Reshaping a nanobody against an archaeal TFIIB cyclin-like domain

The starting design is a 122-residue nanobody modelled against a mostly helical surface of a transcription factor TFIIB cyclin-like domain-containing protein from a Nitrosopumilales archaeon. All structures and binding outcomes here are computed predictions, not assay measurements.

Target sequence: MVIELDIRIPTVDPIKCIARIANQINLNQKIKQKAIKIMNAAIKSALSAGKSPMGLAASTLYLSCLINGCNNMGQTVFAQTAGVTEVTIRNICKNLRNHLDLS

Starting nanobody: QVQLQESGGGSVQAGGSLKLSCAASGRTSGILSMGWFRQAPGQDREFVATIWPRGSTEYADSVKGRFTISRDNAKNTGYLQMNSLKPEDTAVYYCAADSVYSDSGPNTFDYWGQGTQVTVSS

A model of the two together, with the target as the first chain:
């Protein structure tokens, strides 16, 4: 019998995931800080539960880019960097936009 | 970009209640959090309460159980219900807001009202 590794790894901090993705694709500090601001609001608003930390991080960075006028980066770049699907990013972004009154 | 105006301050005897309002105007889409701070003479400005868009709240320990923060997103207005007031609650109360469109960091408030005086007599 192979022992199943049921030991839960501590939840990855989505704020740290923002830094990892932003550094990997060389996003500037303004974009990173705005993504952290959106992420904090999402966590405080109970919008983060049940969602991938990397998916949340990628989605907040994508939204931050849109707000800061960084329109040459599509969802594909963030999905590939974060190891999630574009569908995941699209769904998280829709949820965040609706509940945080983001355009 | 966002203007905040407090109302509802005044004088009350200890044990009394007041309700403060904070009306936001200007670019009100993208307001993430609204908060209340207070400053007594000769003291630093002190955190009182914060509320996020879906109603999650945080309170300073000194007001927990006595004060209730709320917001009406449709009216772009925040409220602070203050019950069981004590003389120690005497201060100027400031409304604050953070917006996704401000350039400040994630744990700051960029927009502040002018303040409203609350005086609690023994």

Numbering runs sequentially along each chain, following no antibody scheme. Residues belong to the binder unless marked as the target's.

Of the nanobody's binding loops, CDR3 lies along a target helix, with Asp98, Ser99, Ser102 and Ser104 gathered around target Lys37. CDR2 meets target Lys44 through Trp52, Ser56 and Glu58. In CDR1, Leu32 rests on target Lys37 and Ala41, and Gly30 hydrogen-bonds to target Asp101. Each candidate is made from the parent, meaning the best design so far, and its swaps are kept only if it becomes the new parent.

1. What would you expect phenylalanine in place of Leu32 and aspartate in place of Glu58 to do to binding strength? Result: Probably weaken it, the prediction says. Phe32 keeps leucine's contacts and also reaches target Ile38, Leu100 and Leu102. Asp58 retains the salt bridge to target Lys44, and Asn107 gains a hydrogen bond to target Asn40. These added contacts do not explain the decline.

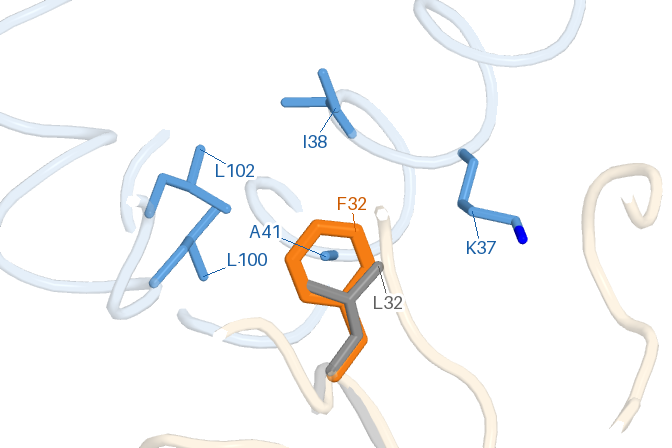
Phenylalanine (orange) in place of Leu32 (gray), with target Lys37, Ile38, Ala41, Leu100 and Leu102 in blue. Here and below, any dashes link polar atoms that lie close in one sampled model; the discussion ignores those that don't recur across predictions.

2. With histidine in place of Ser29 and tyrosine in place of Leu32, would the nanobody lose grip? Result: Yes, its predicted grip loosens greatly. Ser29 only grazes target Asp101, whereas Leu32 sits against the target helix. The candidate cannot be placed reliably. Since both aromatic replacements for Leu32 occur in poorer candidates, a ring may fit badly there, though neither is tested alone.

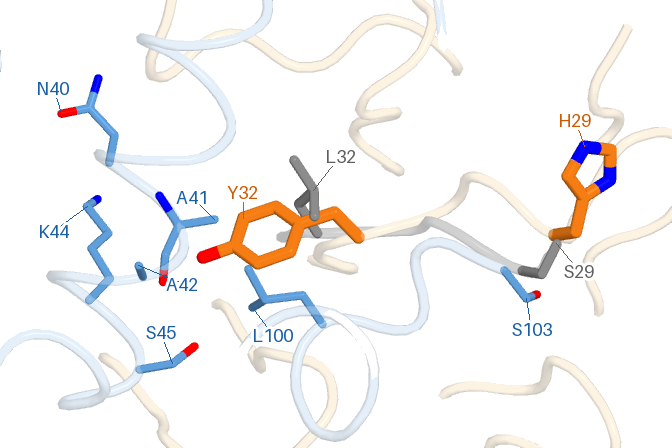
Tyrosine in place of Leu32 and histidine in place of Ser29, with target Ala41, Lys44, Leu100 and Ser103.

3. Does a candidate with alanine in place of Tyr101 and glycine in place of Asn107 outperform the parent at binding? Result: No, it is predicted to underperform badly. In the parent's CDR3, Tyr101 leans on target Ile67, while Asn107 hardly reaches target Asn40. No dependable binding arrangement emerges, perhaps because alanine cannot supply the ring's hydrophobic contact.

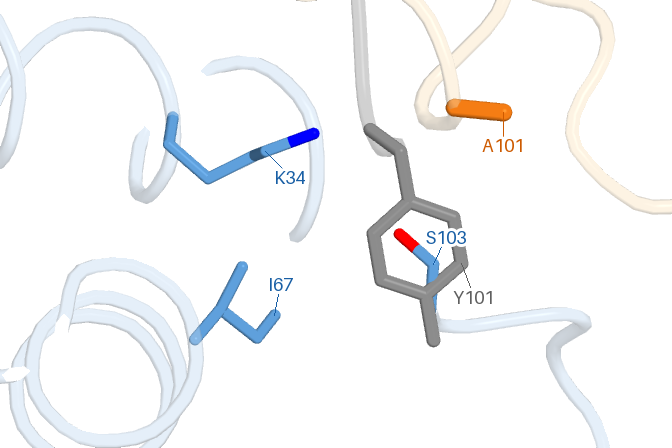
Alanine in place of Tyr101, with target Lys34, Ile67 and Ser103.

4. Do serine in place of Tyr101 and glutamate in place of Ser104 favour binding or disfavour it? Result: They strongly disfavour predicted binding. The swaps remove the ring beside target Ile67 and the hydroxyl that bonds to target Lys37. Either loss could matter, but the candidate's position is too uncertain to tell.

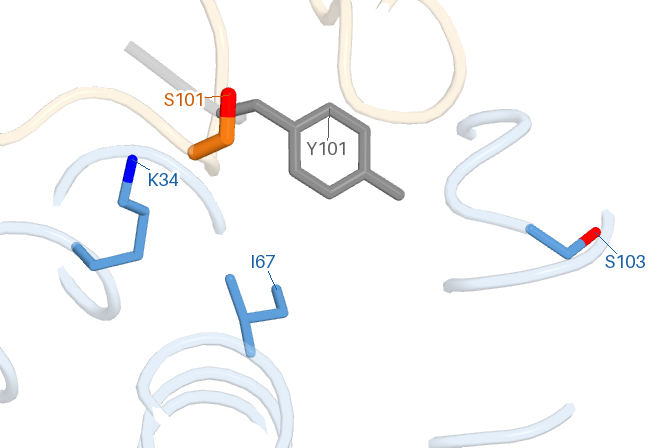
Serine in place of Tyr101, with target Lys34, Ile67 and Ser103.

5. What would leucine in place of Gly30, glutamine in place of Ser104 and serine in place of Gly105 do to binding, if anything? Result: They are expected to weaken it severely. In the parent, Gly30 pairs backbone to backbone with target Asp101, Ser104 bonds to target Lys37, and Gly105 skims that lysine. The new complex is unresolved; larger side chains may crowd these close approaches or restrict the loops.

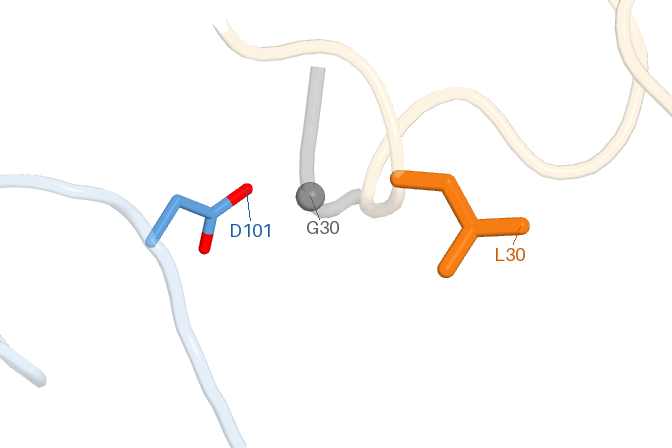
Leucine in place of Gly30, overlaid on the parent's pose, with target Asp101.

6. Would the grip loosen with phenylalanine in place of Trp52 and glutamate in place of Asp98? Result: No, the modelled grip stays about the same, and the parent stands. The smaller ring keeps target Lys44 but leaves target Ala41. Glu98 still lies against target Lys37, without aspartate's salt bridge. Neither lost contact appears essential in this pairing.

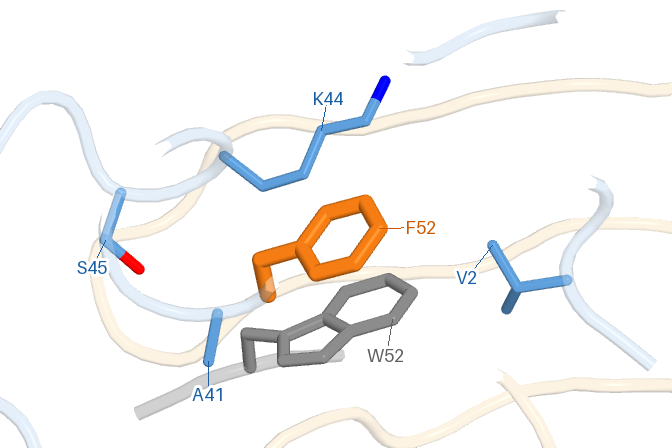
Phenylalanine in place of Trp52, with target Ala41, Lys44 and Ser45.

7. With threonine in place of Val100 and tryptophan in place of Asp103, does the nanobody outperform its parent? Result: No, its computed binding is far poorer. Val100 nestles against target Ile38 and Leu102, while Asp103 lies at the edge of target Lys30 and Lys34. The candidate finds no convincing fit. Burying a hydroxyl and removing an acid near lysines could both be costly.

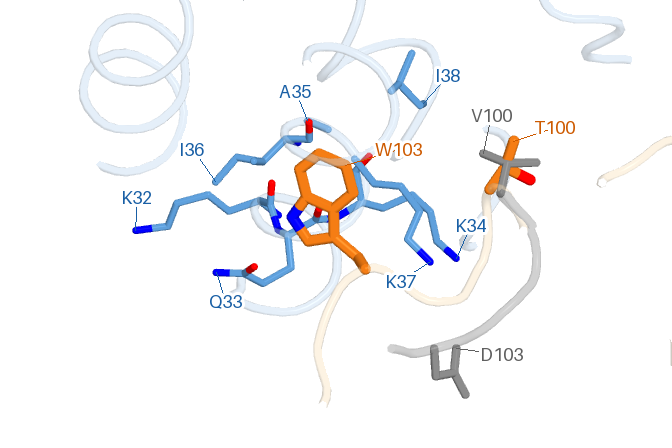
Tryptophan in place of Asp103 and threonine in place of Val100, on the parent's pose, with target Lys32 through Ile38.

8. Is binding favoured or disfavoured by glutamine in place of Asp98 and aspartate in place of Ser102? Result: Heavily disfavoured, by prediction. Both original residues engage target Lys37, Asp98 by a salt bridge and Ser102 by hydrogen bonding. Moving the negative charge may disturb the loop around that lysine, though there is no trustworthy structure to show it.

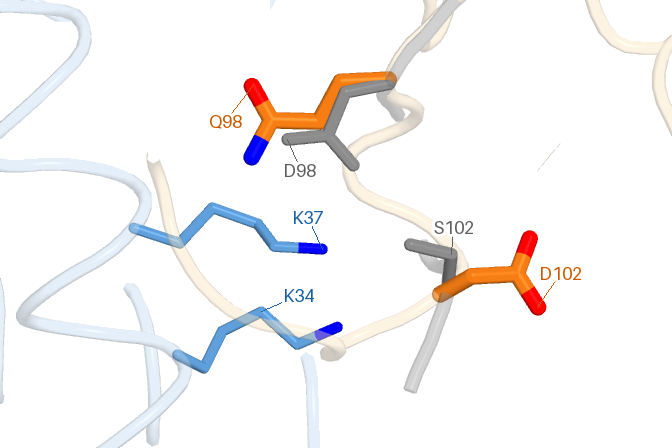
Aspartate in place of Ser102 and glutamine in place of Asp98, on the parent's pose, with target Lys34 and Lys37.

9. How would you expect asparagine in place of both Ser56 and Asp98 to affect binding strength? Result: A large drop is predicted. Ser56 bonds to the backbone of target Lys44, and Asp98 pairs with target Lys37; their replacements cannot be located with confidence. Glutamate is tolerated at position 98 while both neutral amides accompany steep losses, suggesting that charge matters, although the partner swaps may contribute.

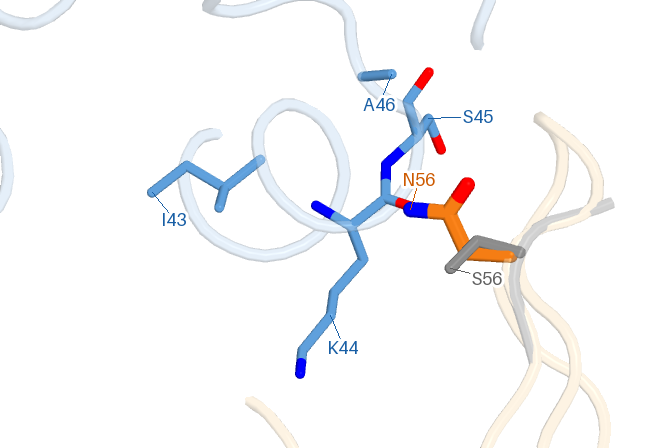
Asparagine in place of Ser56, on the parent's pose, with target Ile43 through Ala46.

10. Would aspartate in place of Arg54 and isoleucine in place of Asn107 cost the nanobody grip? Result: Yes, its computed grip is far looser. Arg54 stretches over target Ser45, Leu47 and His99, hydrogen-bonding to the serine's backbone and the histidine, while Asn107 is peripheral. The candidate's placement is uncertain, plausibly because a short acid replaces neither arginine's reach nor its hydrogen-bond donors.

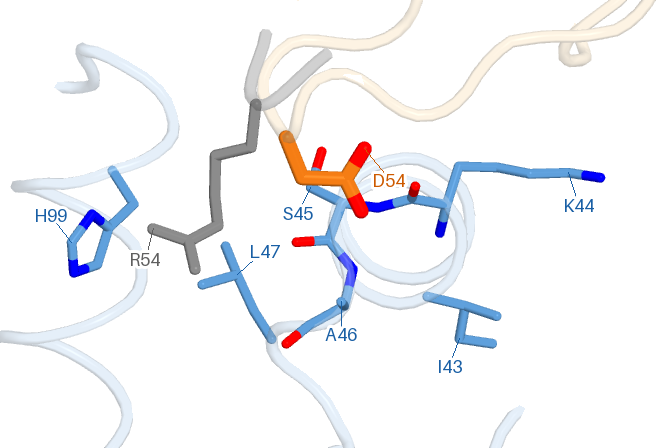
Aspartate in place of Arg54, on the parent's pose, with target Ser45, Leu47 and His99.

11. Does a candidate with threonine in place of both Ser29 and Val100 bind better than the parent? Result: No, it is predicted to bind far worse. Ser29 makes little contact, whereas Val100 occupies a hydrophobic patch. Both candidates carrying Thr100 lack a credible binding geometry, which suggests that the patch rejects a polar group even on a side chain of valine's shape.

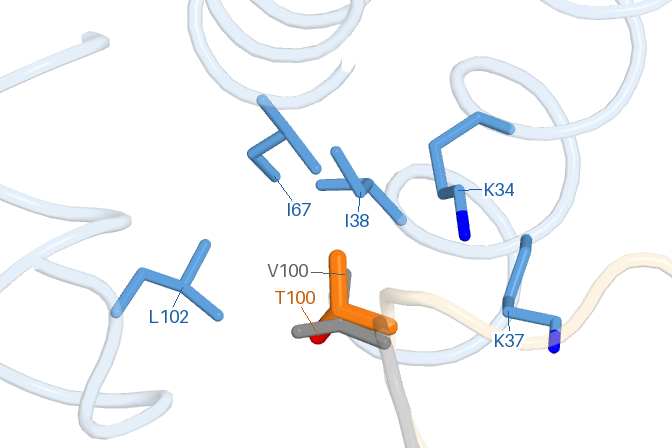
Threonine in place of Val100, on the parent's pose, with target Ile38, Ile67 and Leu102.

12. Does alanine in place of both Pro53 and Pro106 favour binding or disfavour it? Result: It favours predicted binding, and this candidate becomes the parent. Ala53 settles onto target Leu100, which proline only brushes. Position 106 shifts from target Ile36 and Lys37 to target Asn40, which also gains a hydrogen bond from Asn107, and Leu32 reaches target Leu100. Removing the rigid rings may let the loops seat better.

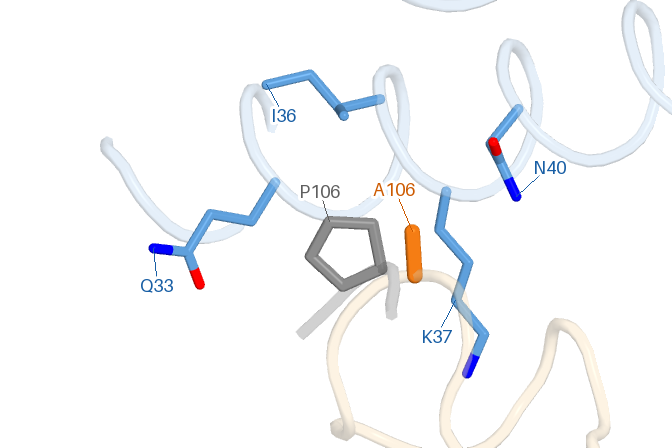
Alanine in place of Pro106, with target Gln33, Ile36, Lys37 and Asn40.

13. What would you expect from lysine in place of Ser29 and proline in place of Gly105? Result: Stronger binding is predicted, and both swaps are carried forward. The positions remain marginal, near target Asp101 and Lys37 respectively. Elsewhere, Asp103 gains a salt bridge to target Lys30, while Tyr101 loses a hydrogen bond to the backbone of target Ser103. Proline may steady CDR3 and lysine may attract the nearby acid, but direct contacts explain little.

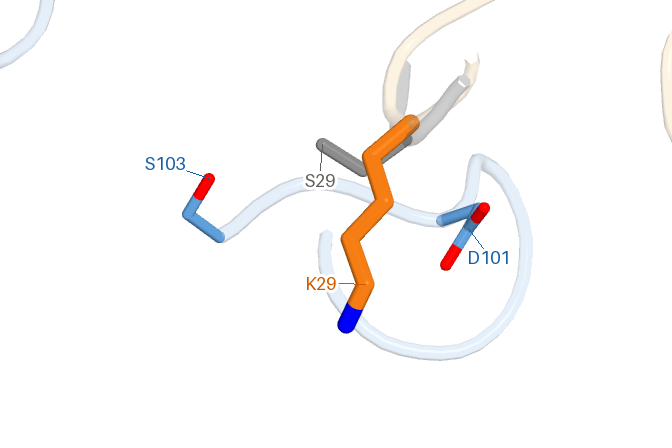
Lysine in place of Ser29, with target Asp101 and Ser103.

14. With glycine in place of Ser102 and threonine in place of Ala106, would the nanobody lose grip? Result: Yes, its modelled grip loosens. Gly102 keeps the backbone hydrogen bonds to target Lys34 and Lys37 but lacks serine's side-chain bond, and Thr106 still meets target Asn40. Asp110 gains a salt bridge to target Lys37, but the links from Asp103 to target Lys30 and Asn107 to target Asn40 disappear. Glycine may leave the loop too flexible.

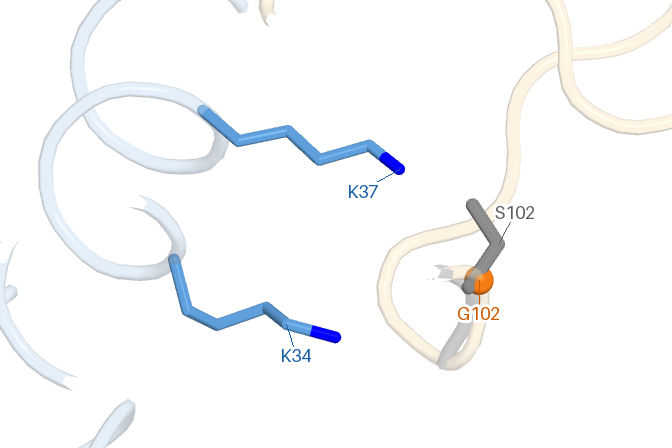
Glycine in place of Ser102, with target Lys34 and Lys37.

15. Does a candidate with glutamate in place of Asp98 and alanine in place of Ser102 outperform the parent? Result: Yes, in predicted binding, and it takes over as parent. Glu98 rests on target Lys37 without the former salt bridge, which Asp110 now supplies. Ala102 gives up serine's side-chain bond but keeps the backbone ones. Ala106 also reaches target Lys37, and Tyr101 regains its bond to target Ser103. The hydroxyl at 102 seems dispensable, and alanine may hold the loop's shape better than glycine.

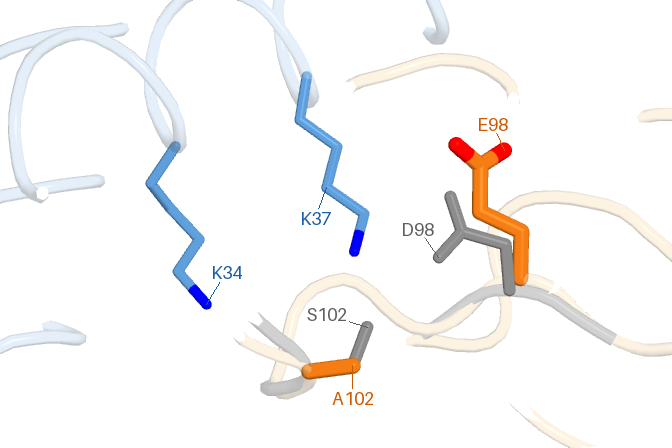
Alanine in place of Ser102 and glutamate in place of Asp98, with target Lys34 and Lys37.

16. Do tyrosine in place of Trp52 and threonine in place of Ser56 favour binding or disfavour it? Result: Neither, it seems from the prediction, so the parent stays. Tyr52 keeps target Lys44 and adds target Ser45, while Thr56 preserves the bond to that lysine's backbone. Ala53 gains a backbone hydrogen bond to target Ser45 as Arg54 loses its bond to target His99, so the changes may cancel.

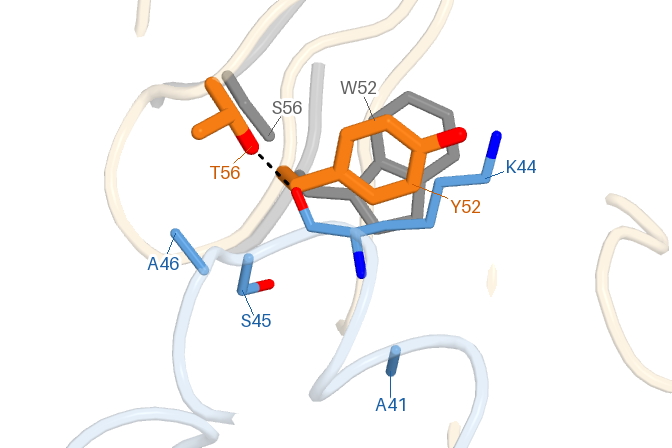
Tyrosine in place of Trp52 and threonine in place of Ser56, with target Ala41, Lys44, Ser45 and Ala46.

17. What would tyrosine in place of Asp103 and serine in place of Pro105 do to binding strength? Result: They are expected to weaken it sharply. Salt bridges to target Lys30 and Lys34 give way to a ring lying against the former. Ser105 remains marginal, but Ala102 loses its backbone bond to target Lys37, and Ala106 leaves target Lys37 and Asn40. Losing both charge and rigidity may unseat this stretch of CDR3.

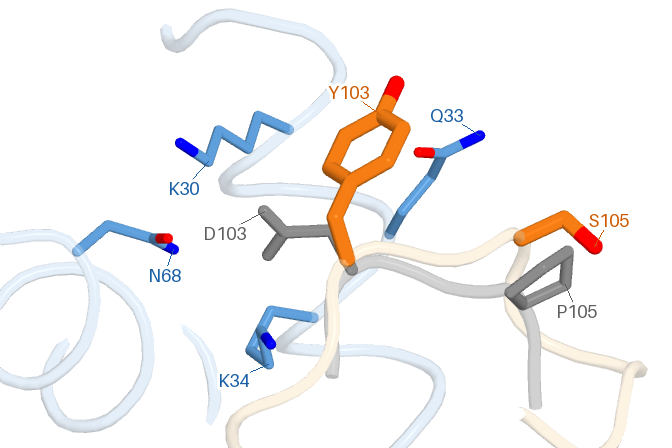
Tyrosine in place of Asp103 and serine in place of Pro105, with target Lys30, Gln33, Lys34 and Asn68.

18. Would the grip loosen with tyrosine in place of Trp52, threonine in place of Ser56 and glycine in place of Asn107? Result: No, the predicted grip tightens, making this the parent. Gly107 gives up the hydrogen bond to target Asn40, yet Ala106 adds contact with target Ile36, Tyr52 and Thr56 with target Ser45, and Glu58 with target Lys44. Only Gly107 distinguishes this from candidate 16, so it earns the credit in this setting, perhaps by letting the loops sit closer. That also points toward the loss of Tyr101 as candidate 3's problem.

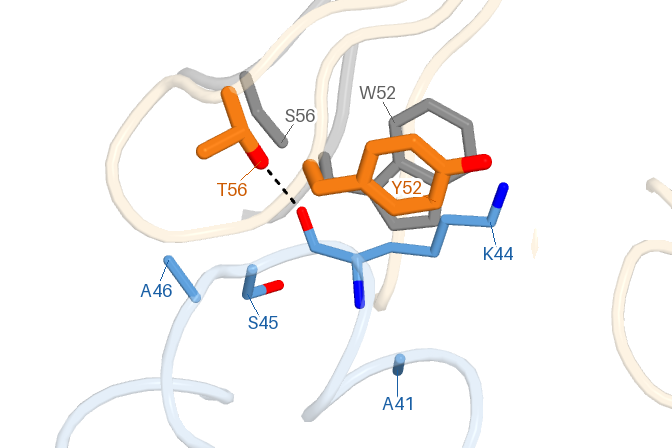
Tyrosine in place of Trp52 and threonine in place of Ser56, with target Ala41 and Lys44 through Ala46.

19. With lysine in place of Ala53 and glutamate in place of Thr56, does the nanobody outperform its parent? Result: No, it underperforms in computed binding. Lys53 stays on target Leu100 and adds a salt bridge to target Asp101. Glu56 touches target Lys44 but loses threonine's hydrogen bond to that residue's backbone and its contact with target Ser45. Tyr52 also leaves that serine, and Glu58 lies less snugly against the lysine. The disturbed CDR2 fit may outweigh the new charge pair.

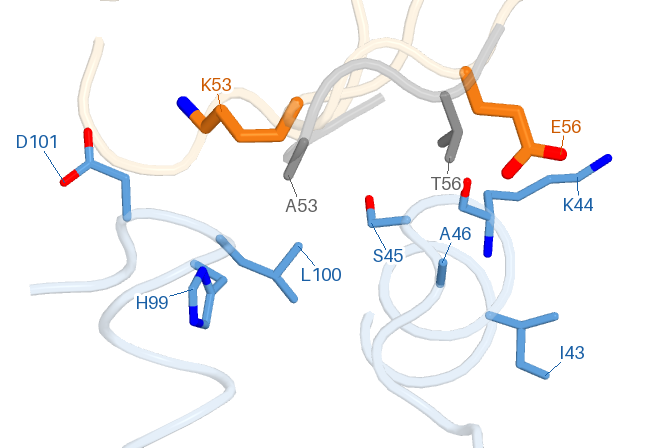
Lysine in place of Ala53 and glutamate in place of Thr56, with target Lys44, Ser45, Leu100 and Asp101.

The best design overall is candidate 18, which has a confidently modelled interface and is predicted to bind far better than the start. It carries Lys29, Tyr52, Ala53, Thr56, Glu98, Ala102, Pro105, Ala106 and Gly107.

Final nanobody: QVQLQESGGGSVQAGGSLKLSCAASGRTKGILSMGWFRQAPGQDREFVATIYARGTTEYADSVKGRFTISRDNAKNTGYLQMNSLKPEDTAVYYCAAESVYADSPAGTFDYWGQGTQVTVSS

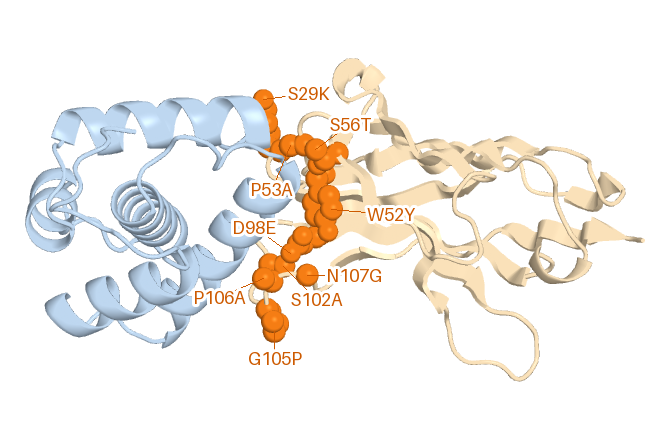
The final complex, with the target pale blue, the binder pale orange and side chains that differ from the start as orange spheres.

What does this target want from a binder? The predictions favour an acidic CDR3 along its lysine-rich helix: Asp103 for target Lys30 and Lys34, and Glu98 and Asp110 around target Lys37. Ser104 and the backbone of Ser99, Val100 and Ala102 supply hydrogen bonds, while nonpolar Val100 and aromatic Tyr101 cover the patch formed by target Ile38, Ile67 and Leu102. Proline, alanine and glycine suit positions 105 to 107.

In CDR2, they favour an aromatic ring at 52, a small hydroxyl side chain at 56 and glutamate at 58 around target Lys44, with alanine at 53 and a long arginine at 54 reaching target Leu47 and His99. In CDR1, Lys29 and Gly30 meet target Asp101, and leucine suits position 32.

The predictions argue against rings at 32, a polar residue at 100, small residues at 101, acids at 54 or 56, and loss of charge at 98 or 103. These warnings are inferences from combined swaps, and an added contact alone is no assurance of better predicted binding.